Designing a minibinder for an Aneurinibacillus PilZ domain-containing protein

The target is a PilZ domain-containing protein from Aneurinibacillus.

Target sequence: MEEQNRRQFFRLPLPHPLSSDVTIIRIKENAIETGKAQVLIEDISPGGLRFVSDVRLPATPQVILEFETEIMNKTLQLPGYIVRKILRDQQGIYEYGVKFTLDEGTYTELIPLLQLLAIRLRRTPIVGGCRFATNEELEKFNPNSKSS

Starting binder: SLEEYLKYEQILIQMFDVNLPEKYAKGRAEGLTPDEIYEYAFEETVKAFSMFLSKKEMKIGKKGLKKHVKELKKQQ

Here is the predicted structure of the unmutated complex.
Amino acid sequence: MEEQNRRQFFRLPLPHPLSSDVTIIRIKENAIETGKAQVLIEDISPGGLRFVSDVRLPATPQVILEFETEIMNKTLQLPGYIVRKILRDQQGIYEYGVKFTLDEGTYTELIPLLQLLAIRLRRTPIVGGCRFATNEELEKFNPNSKSS
Amino acid sequence: SLEEYLKYEQILIQMFDVNLPEKYAKGRAEGLTPDEIYEYAFEETVKAFSMFLSKKEMKIGKKGLKKHVKELKKQQ
Repeated sequence: MEEQNRRQFFRLPLPHPLSSDVTIIRIKENAIETGKAQVLIEDISPGGLRFVSDVRLPATPQVILEFETEIMNKTLQLPGYIVRKILRDQQGIYEYGVKFTLDEGTYTELIPLLQLLAIRLRRTPIVGGCRFATNEELEKFNPNSKSS
Repeated sequence: SLEEYLKYEQILIQMFDVNLPEKYAKGRAEGLTPDEIYEYAFEETVKAFSMFLSKKEMKIGKKGLKKHVKELKKQQ
């Protein structure tokens, strides 16, 4: 029996990435607090996201990250862990796949925001109320980034 | 504060420990000595946190991790 439509999870590609601040909030059994690092989200779904970074991070449920971004005027805190990492051929940039560990309330809030974003992206590549990456942020993953 | 200092002293140790089993196995398969593996894992852990910690916080974290690696090298 084949599914006619995509499952309950859809994946929204972001040709213009979202900017996200990421913290590490847990290592093993220990909750921790770190500063924020900026990353680029290149696709997102209710179940996870794909981001790029030049920093090597472990693919393990023992390390929980929290992604902060803004979608349709809502600031979201999206905890998850890396399930896949791939070194791109481009100057030491890693692509990371993340599985979310959202509570039910956040999951329920995220779905309609992503659906609305998907609709708006059909009409314009940059949608108000979302934290799309700036040119400066995009340049961080250029082979000749401005700061060492 | 003392509590904040102790937190940063442990952060890199915890990340290093999470990553070490895989890095150790891979490094041994590639012919690296334990000391070489520990040094590589140290550098990778520091790089991983370079975007998450200020210079001051990183200095604290590196101090803790350096002591940790020194102890591991004694146990060879």

All structures and outcomes here are computed rather than measured, with each effect judged by comparing predicted interfaces.

1. The binder's M51, in helix 2, rests against target A37 and V55. With M to H at position 51, might we expect poorer binding? No, it should bind better, and this becomes the working design. H51 keeps the V55 contact and hydrogen bonds to target D54, suggesting that a polar group suits this acidic neighbour.

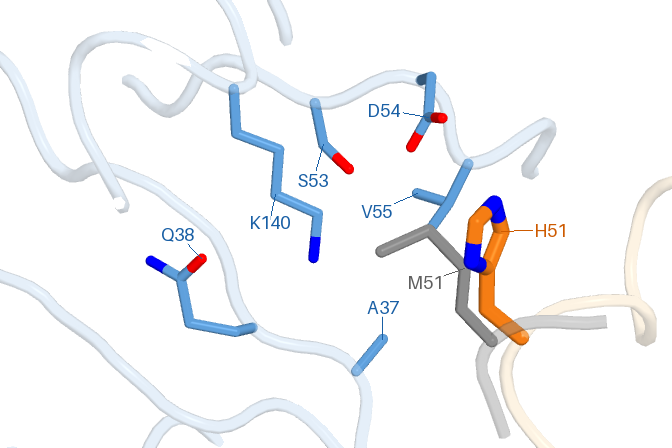
M to H at position 51, with the old side chain gray, the new one orange, and target residues including A37, D54 and V55 blue. Each close-up shows one of several predicted models, with close polar atoms joined by dashes; the discussion ignores those that don't recur across predictions.

2. Binder K47 lies against the similarly charged target R56, while H51 meets target D54 and V55. Are K to S at position 47 and H to D at position 51 likely to make the binder stickier? No, likely far less sticky, so both are dropped. The binder can no longer be placed reliably on the target. Repulsion between D51 and target D54 is plausible, but neither mutation is tested alone.

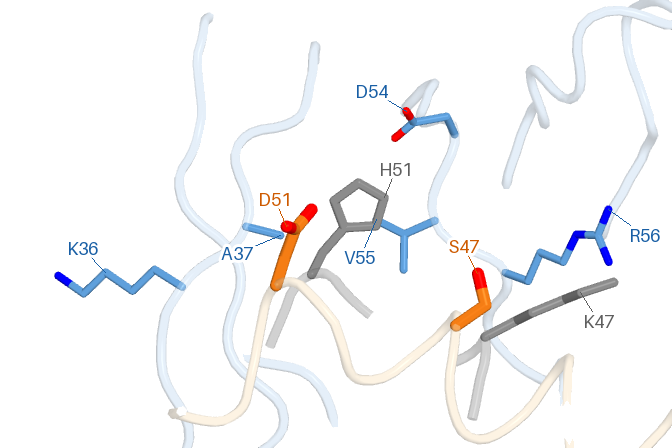
H to D at position 51 and K to S at position 47, with target D54, V55 and R56.

3. In binder helix 1, Q14 touches target I27 and N30, and K26 has no lasting contact. What is your verdict on Q to D at position 14 with K to E at position 26: tighter, looser or the same? Tighter, by prediction, and both join the working design. D14 hydrogen bonds to target N30 and forms a salt bridge with target K28, while binder E22 pairs with target K85. D14's polar contacts may explain the gain, though E26, still without a steady partner, could help through overall charge.

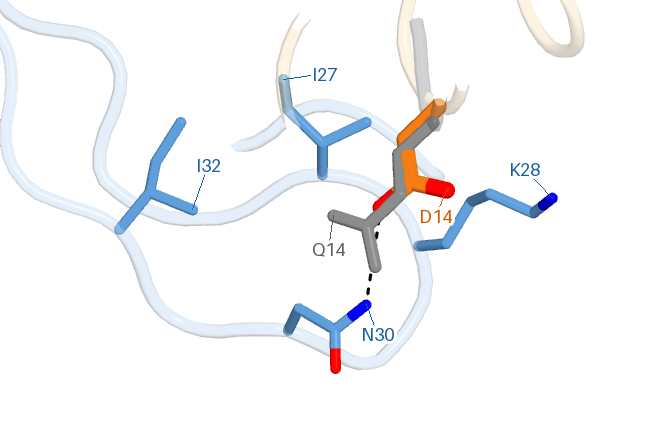
Q to D at position 14, with target I27, K28 and N30.

4. Binder D14 and E44 form salt bridges with target K28 and R56, respectively. Do D to N at position 14 and E to K at position 44 make a poorer binder than the working design? Yes, a far poorer one is predicted, and neither is kept. N14 retains the hydrogen bond to target N30, but both bridges vanish and K44 puts positive charge beside R56. Lost attraction and new repulsion may both contribute.

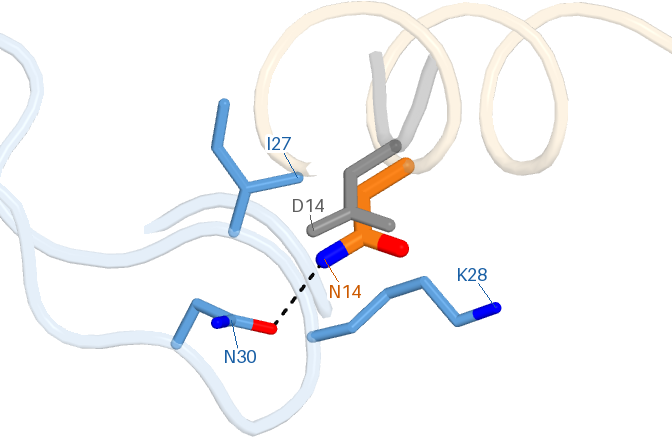
D to N at position 14, with target I27, K28 and N30.

5. Binder D14 touches target I27, K28 and N30. Would you expect D to W at position 14 to weaken binding? Yes, poorer binding is expected, so D14 stays. W14 lies against target I27, N30 and I32 without the hydrogen bond or salt bridge, and binder D17 also loses its pairing with K28. A bulky ring seems a poor substitute for a small polar group here.

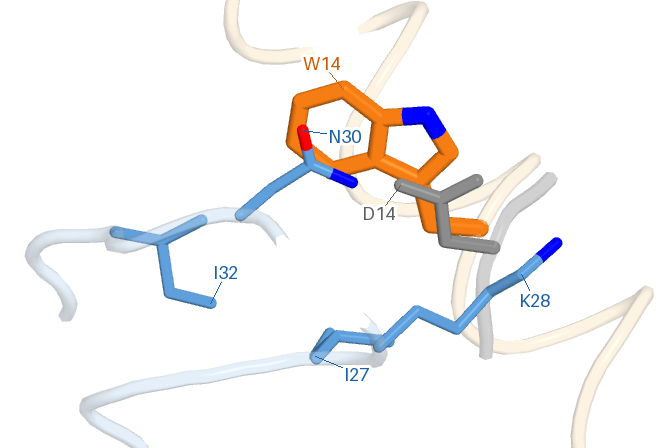
D to W at position 14, with target I27, K28, N30 and I32.

6. In the working design, H51 now holds steady contact only with target V55. Is H to K at position 51 likely to make the binder stickier? No, binding is likely about unchanged, and H51 remains. K51 forms a salt bridge with target D54 but also approaches target K140, so attraction and repulsion may cancel.

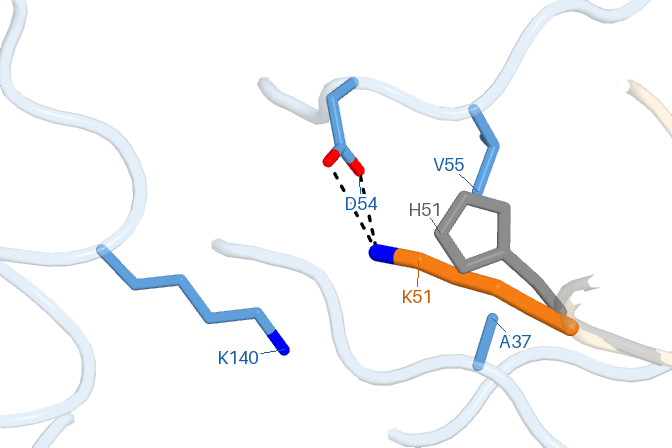
H to K at position 51, with target D54, V55 and K140.

7. Binder M15 nestles against target I27, P58 and V63, and binder A48 touches target R56. Is binding tighter, looser or the same with M to I at position 15 and A to V at position 48? Far looser, as modelled, so both are discarded. I15 reaches only I27, and although V48 still touches R56, binder E44 loses its bridge there. Isoleucine probably lacks methionine's reach, but V48 may share the blame.

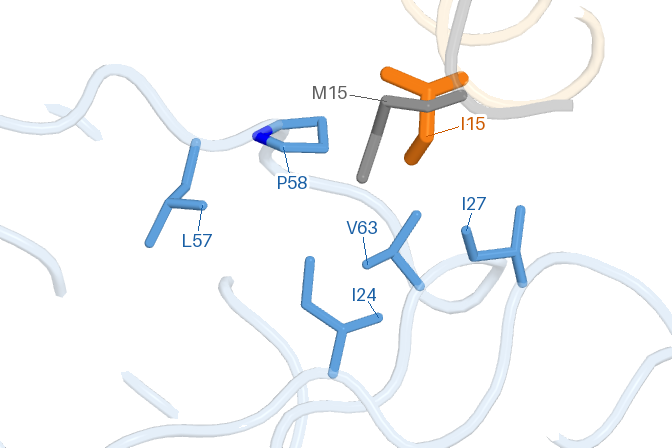
M to I at position 15, with target I27, P58 and V63.

8. Binder K47 holds a positive charge near target R56. Does K to W at position 47 give a poorer binder? No, a roughly equivalent one is predicted, and K47 stays. W47 lies against R56 and removes the like charge, but binder A48 loses its own contact with R56, perhaps making an even trade.

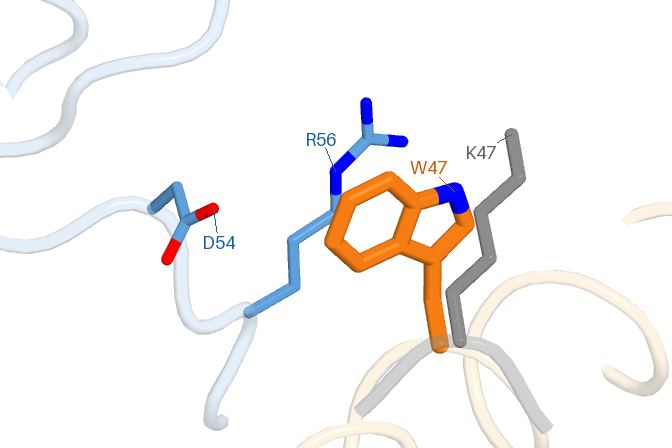
K to W at position 47, with target D54 and R56.

9. Binder N19 only grazes target P58. Might N to D at position 19 be expected to weaken binding? No, binding should be similar, and the mutation is left out. D19 settles against P58, while target R56 exchanges its salt bridge with binder E44 for one with E22. The contacts appear to reshuffle without net benefit.

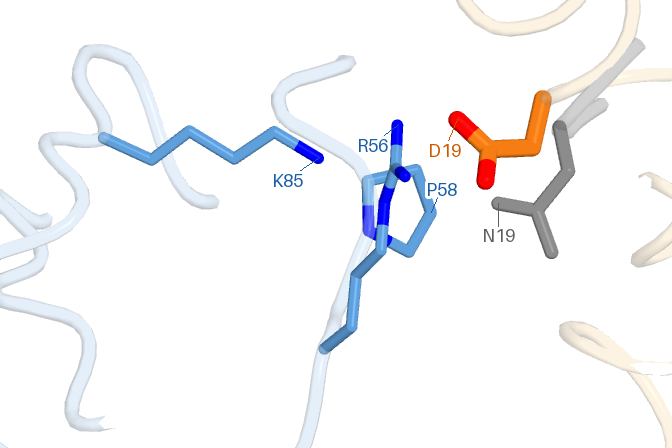
N to D at position 19, with target R56, P58 and K85.

10. Binder D17 pairs with target K28. Binder F52 sits among target T23, I24, T34, A37, V55 and L57, and shares a backbone hydrogen bond with target G35. Are D to P at position 17 and F to L at position 52 likely to add stickiness? No, the binder is likely far less sticky, and both are rejected. No dependable bound arrangement emerges. Proline may disrupt helix 1 and leucine may underfill the ring's site, but their effects cannot be separated.

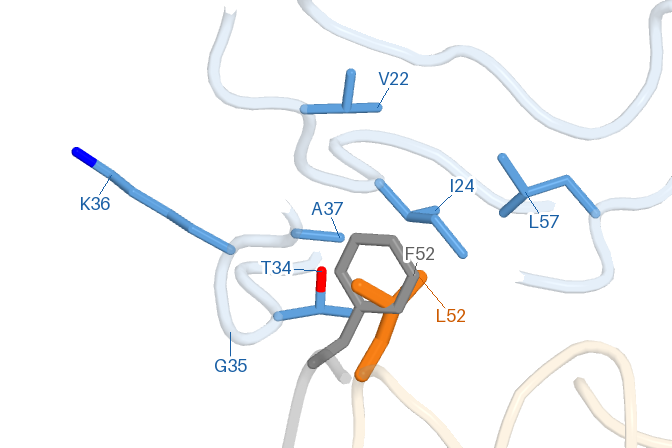
F to L at position 52, with target I24, T34, G35, A37 and L57.

11. L53, in a binder loop, just brushes target T34. How would you call L to V at position 53: tighter, looser or the same? The prediction is looser, so L53 stays. V53 has no lasting target contact, though losing so light a touch hardly explains the result.

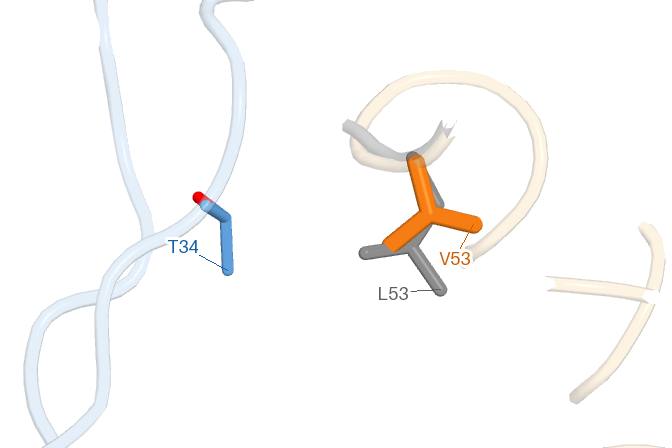
L to V at position 53, with target T34.

12. Binder D17 forms a salt bridge with target K28. Is the variant with D to R at position 17 a poorer binder? No, it is computed to be about equivalent, and D17 is retained. R17 brings like charge near K28, and binder D14 loses its bridge too. This suggests that salt bridges to K28 matter less than they appear to.

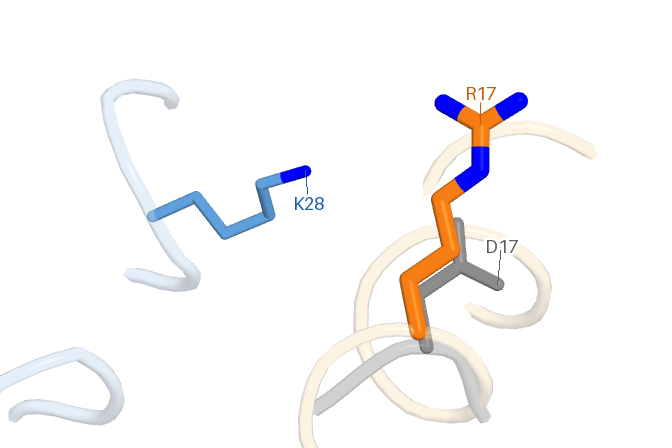
D to R at position 17, with target K28.

13. F49, in binder helix 2, presses on target I24 and I27. Should we expect poorer binding from F to M at position 49? No, it should bind better, and M49 enters the working design. It touches only I24, while binder L53 settles onto target T34 and binder E44 lies closer against target R56. Binder A48 and F52 lose touch with target R56 and V55, respectively. A flexible side chain may let its neighbours seat better, though these mixed changes leave the cause uncertain.

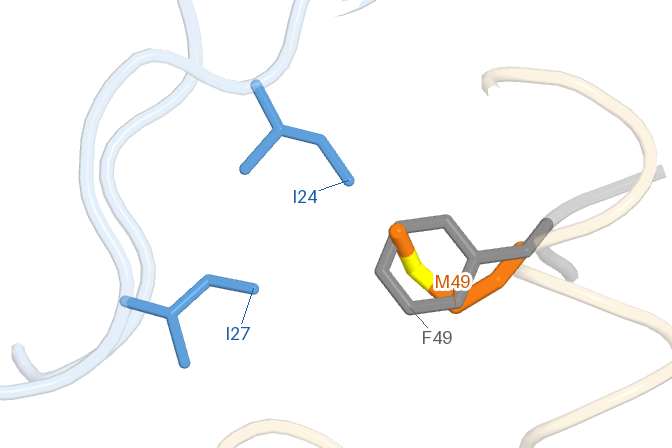
F to M at position 49, with target I24 and I27.

14. Binder L6, in helix 1, has no steady target contact, and N19 skims target P58. Are L to K at position 6 and N to F at position 19 likely to make a stickier binder? No, binding is likely much the same, so neither is adopted. K6 finds no partner, F19 meets target L57 and P58, and binder F52 regains target V55. The added packing seems to offer little, unless K6 offsets it.

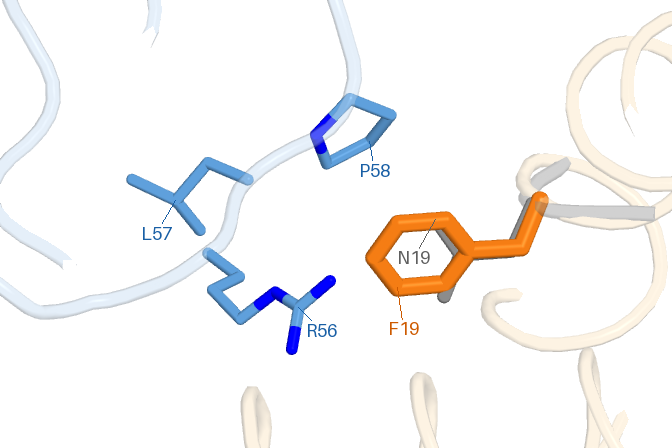
N to F at position 19, with target R56, L57 and P58.

15. Binder M15 spans target I27, P58 and V63. What is the verdict on M to V at position 15: tighter, looser or the same? Looser binding is predicted, so M15 stays. V15 reaches only I27, as isoleucine did, and binder V18 loses target V63. This lone mutation supports the idea that position 15 needs length to cover the hydrophobic patch.

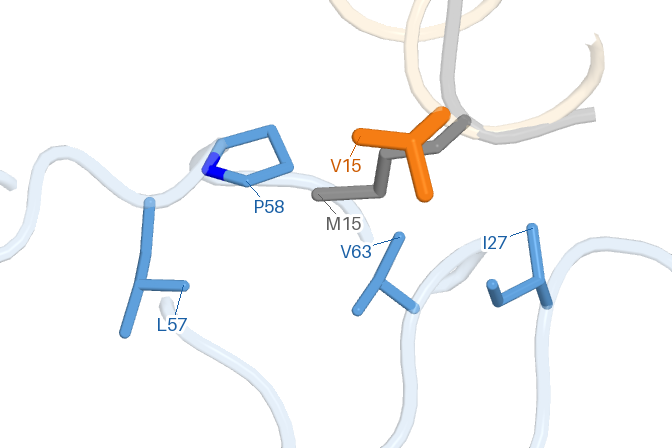
M to V at position 15, with target I27, P58 and V63.

16. Binder N19 makes only glancing contact with target P58. Does N to I at position 19 yield a poorer binder than the working design? No, a comparable one is predicted, and N19 stays. I19 rests on P58, and binder V18 gains target T60 amid other shifts. With acidic, aromatic and branched replacements all faring alike, this position appears tolerant.

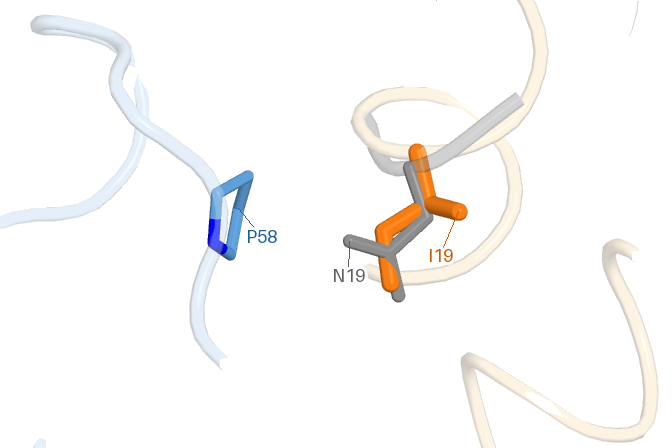
N to I at position 19, with target P58.

The best design overall comes from trial 13 and is predicted to bind far better than the start. It carries Q to D at position 14, K to E at position 26, F to M at position 49 and M to H at position 51.

Final binder: SLEEYLKYEQILIDMFDVNLPEKYAEGRAEGLTPDEIYEYAFEETVKAMSHFLSKKEMKIGKKGLKKHVKELKKQQ

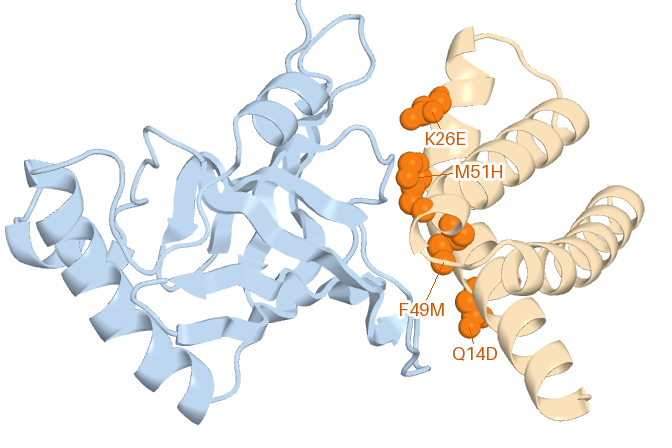
The whole final complex, with the target pale blue, the binder pale orange, and side chains that differ from the start as orange spheres.

What does this target want from a binder? In helix 1, the predictions favor a long hydrophobic methionine at position 15 to cover target I27, P58 and V63, flanked by binder I11 and V18. They prefer a small polar aspartate at position 14, beside target K28 and N30, while positions 17 and 19 allow variety.

In helix 2, they favor an acid at position 44 facing target R56, flexible methionine at 49 against target I24, and histidine or lysine at 51 near target D54. They also support keeping the broadly contacting ring at 52 and the loop leucine at 53, although positions 44 and 52 are changed only alongside others.

The predictions argue against tryptophan at binder position 14, short branched side chains at 15 and valine at 53. On the less certain evidence of paired mutations, they also discourage proline at 17, lysine at 44, aspartate at 51 and leucine at 52.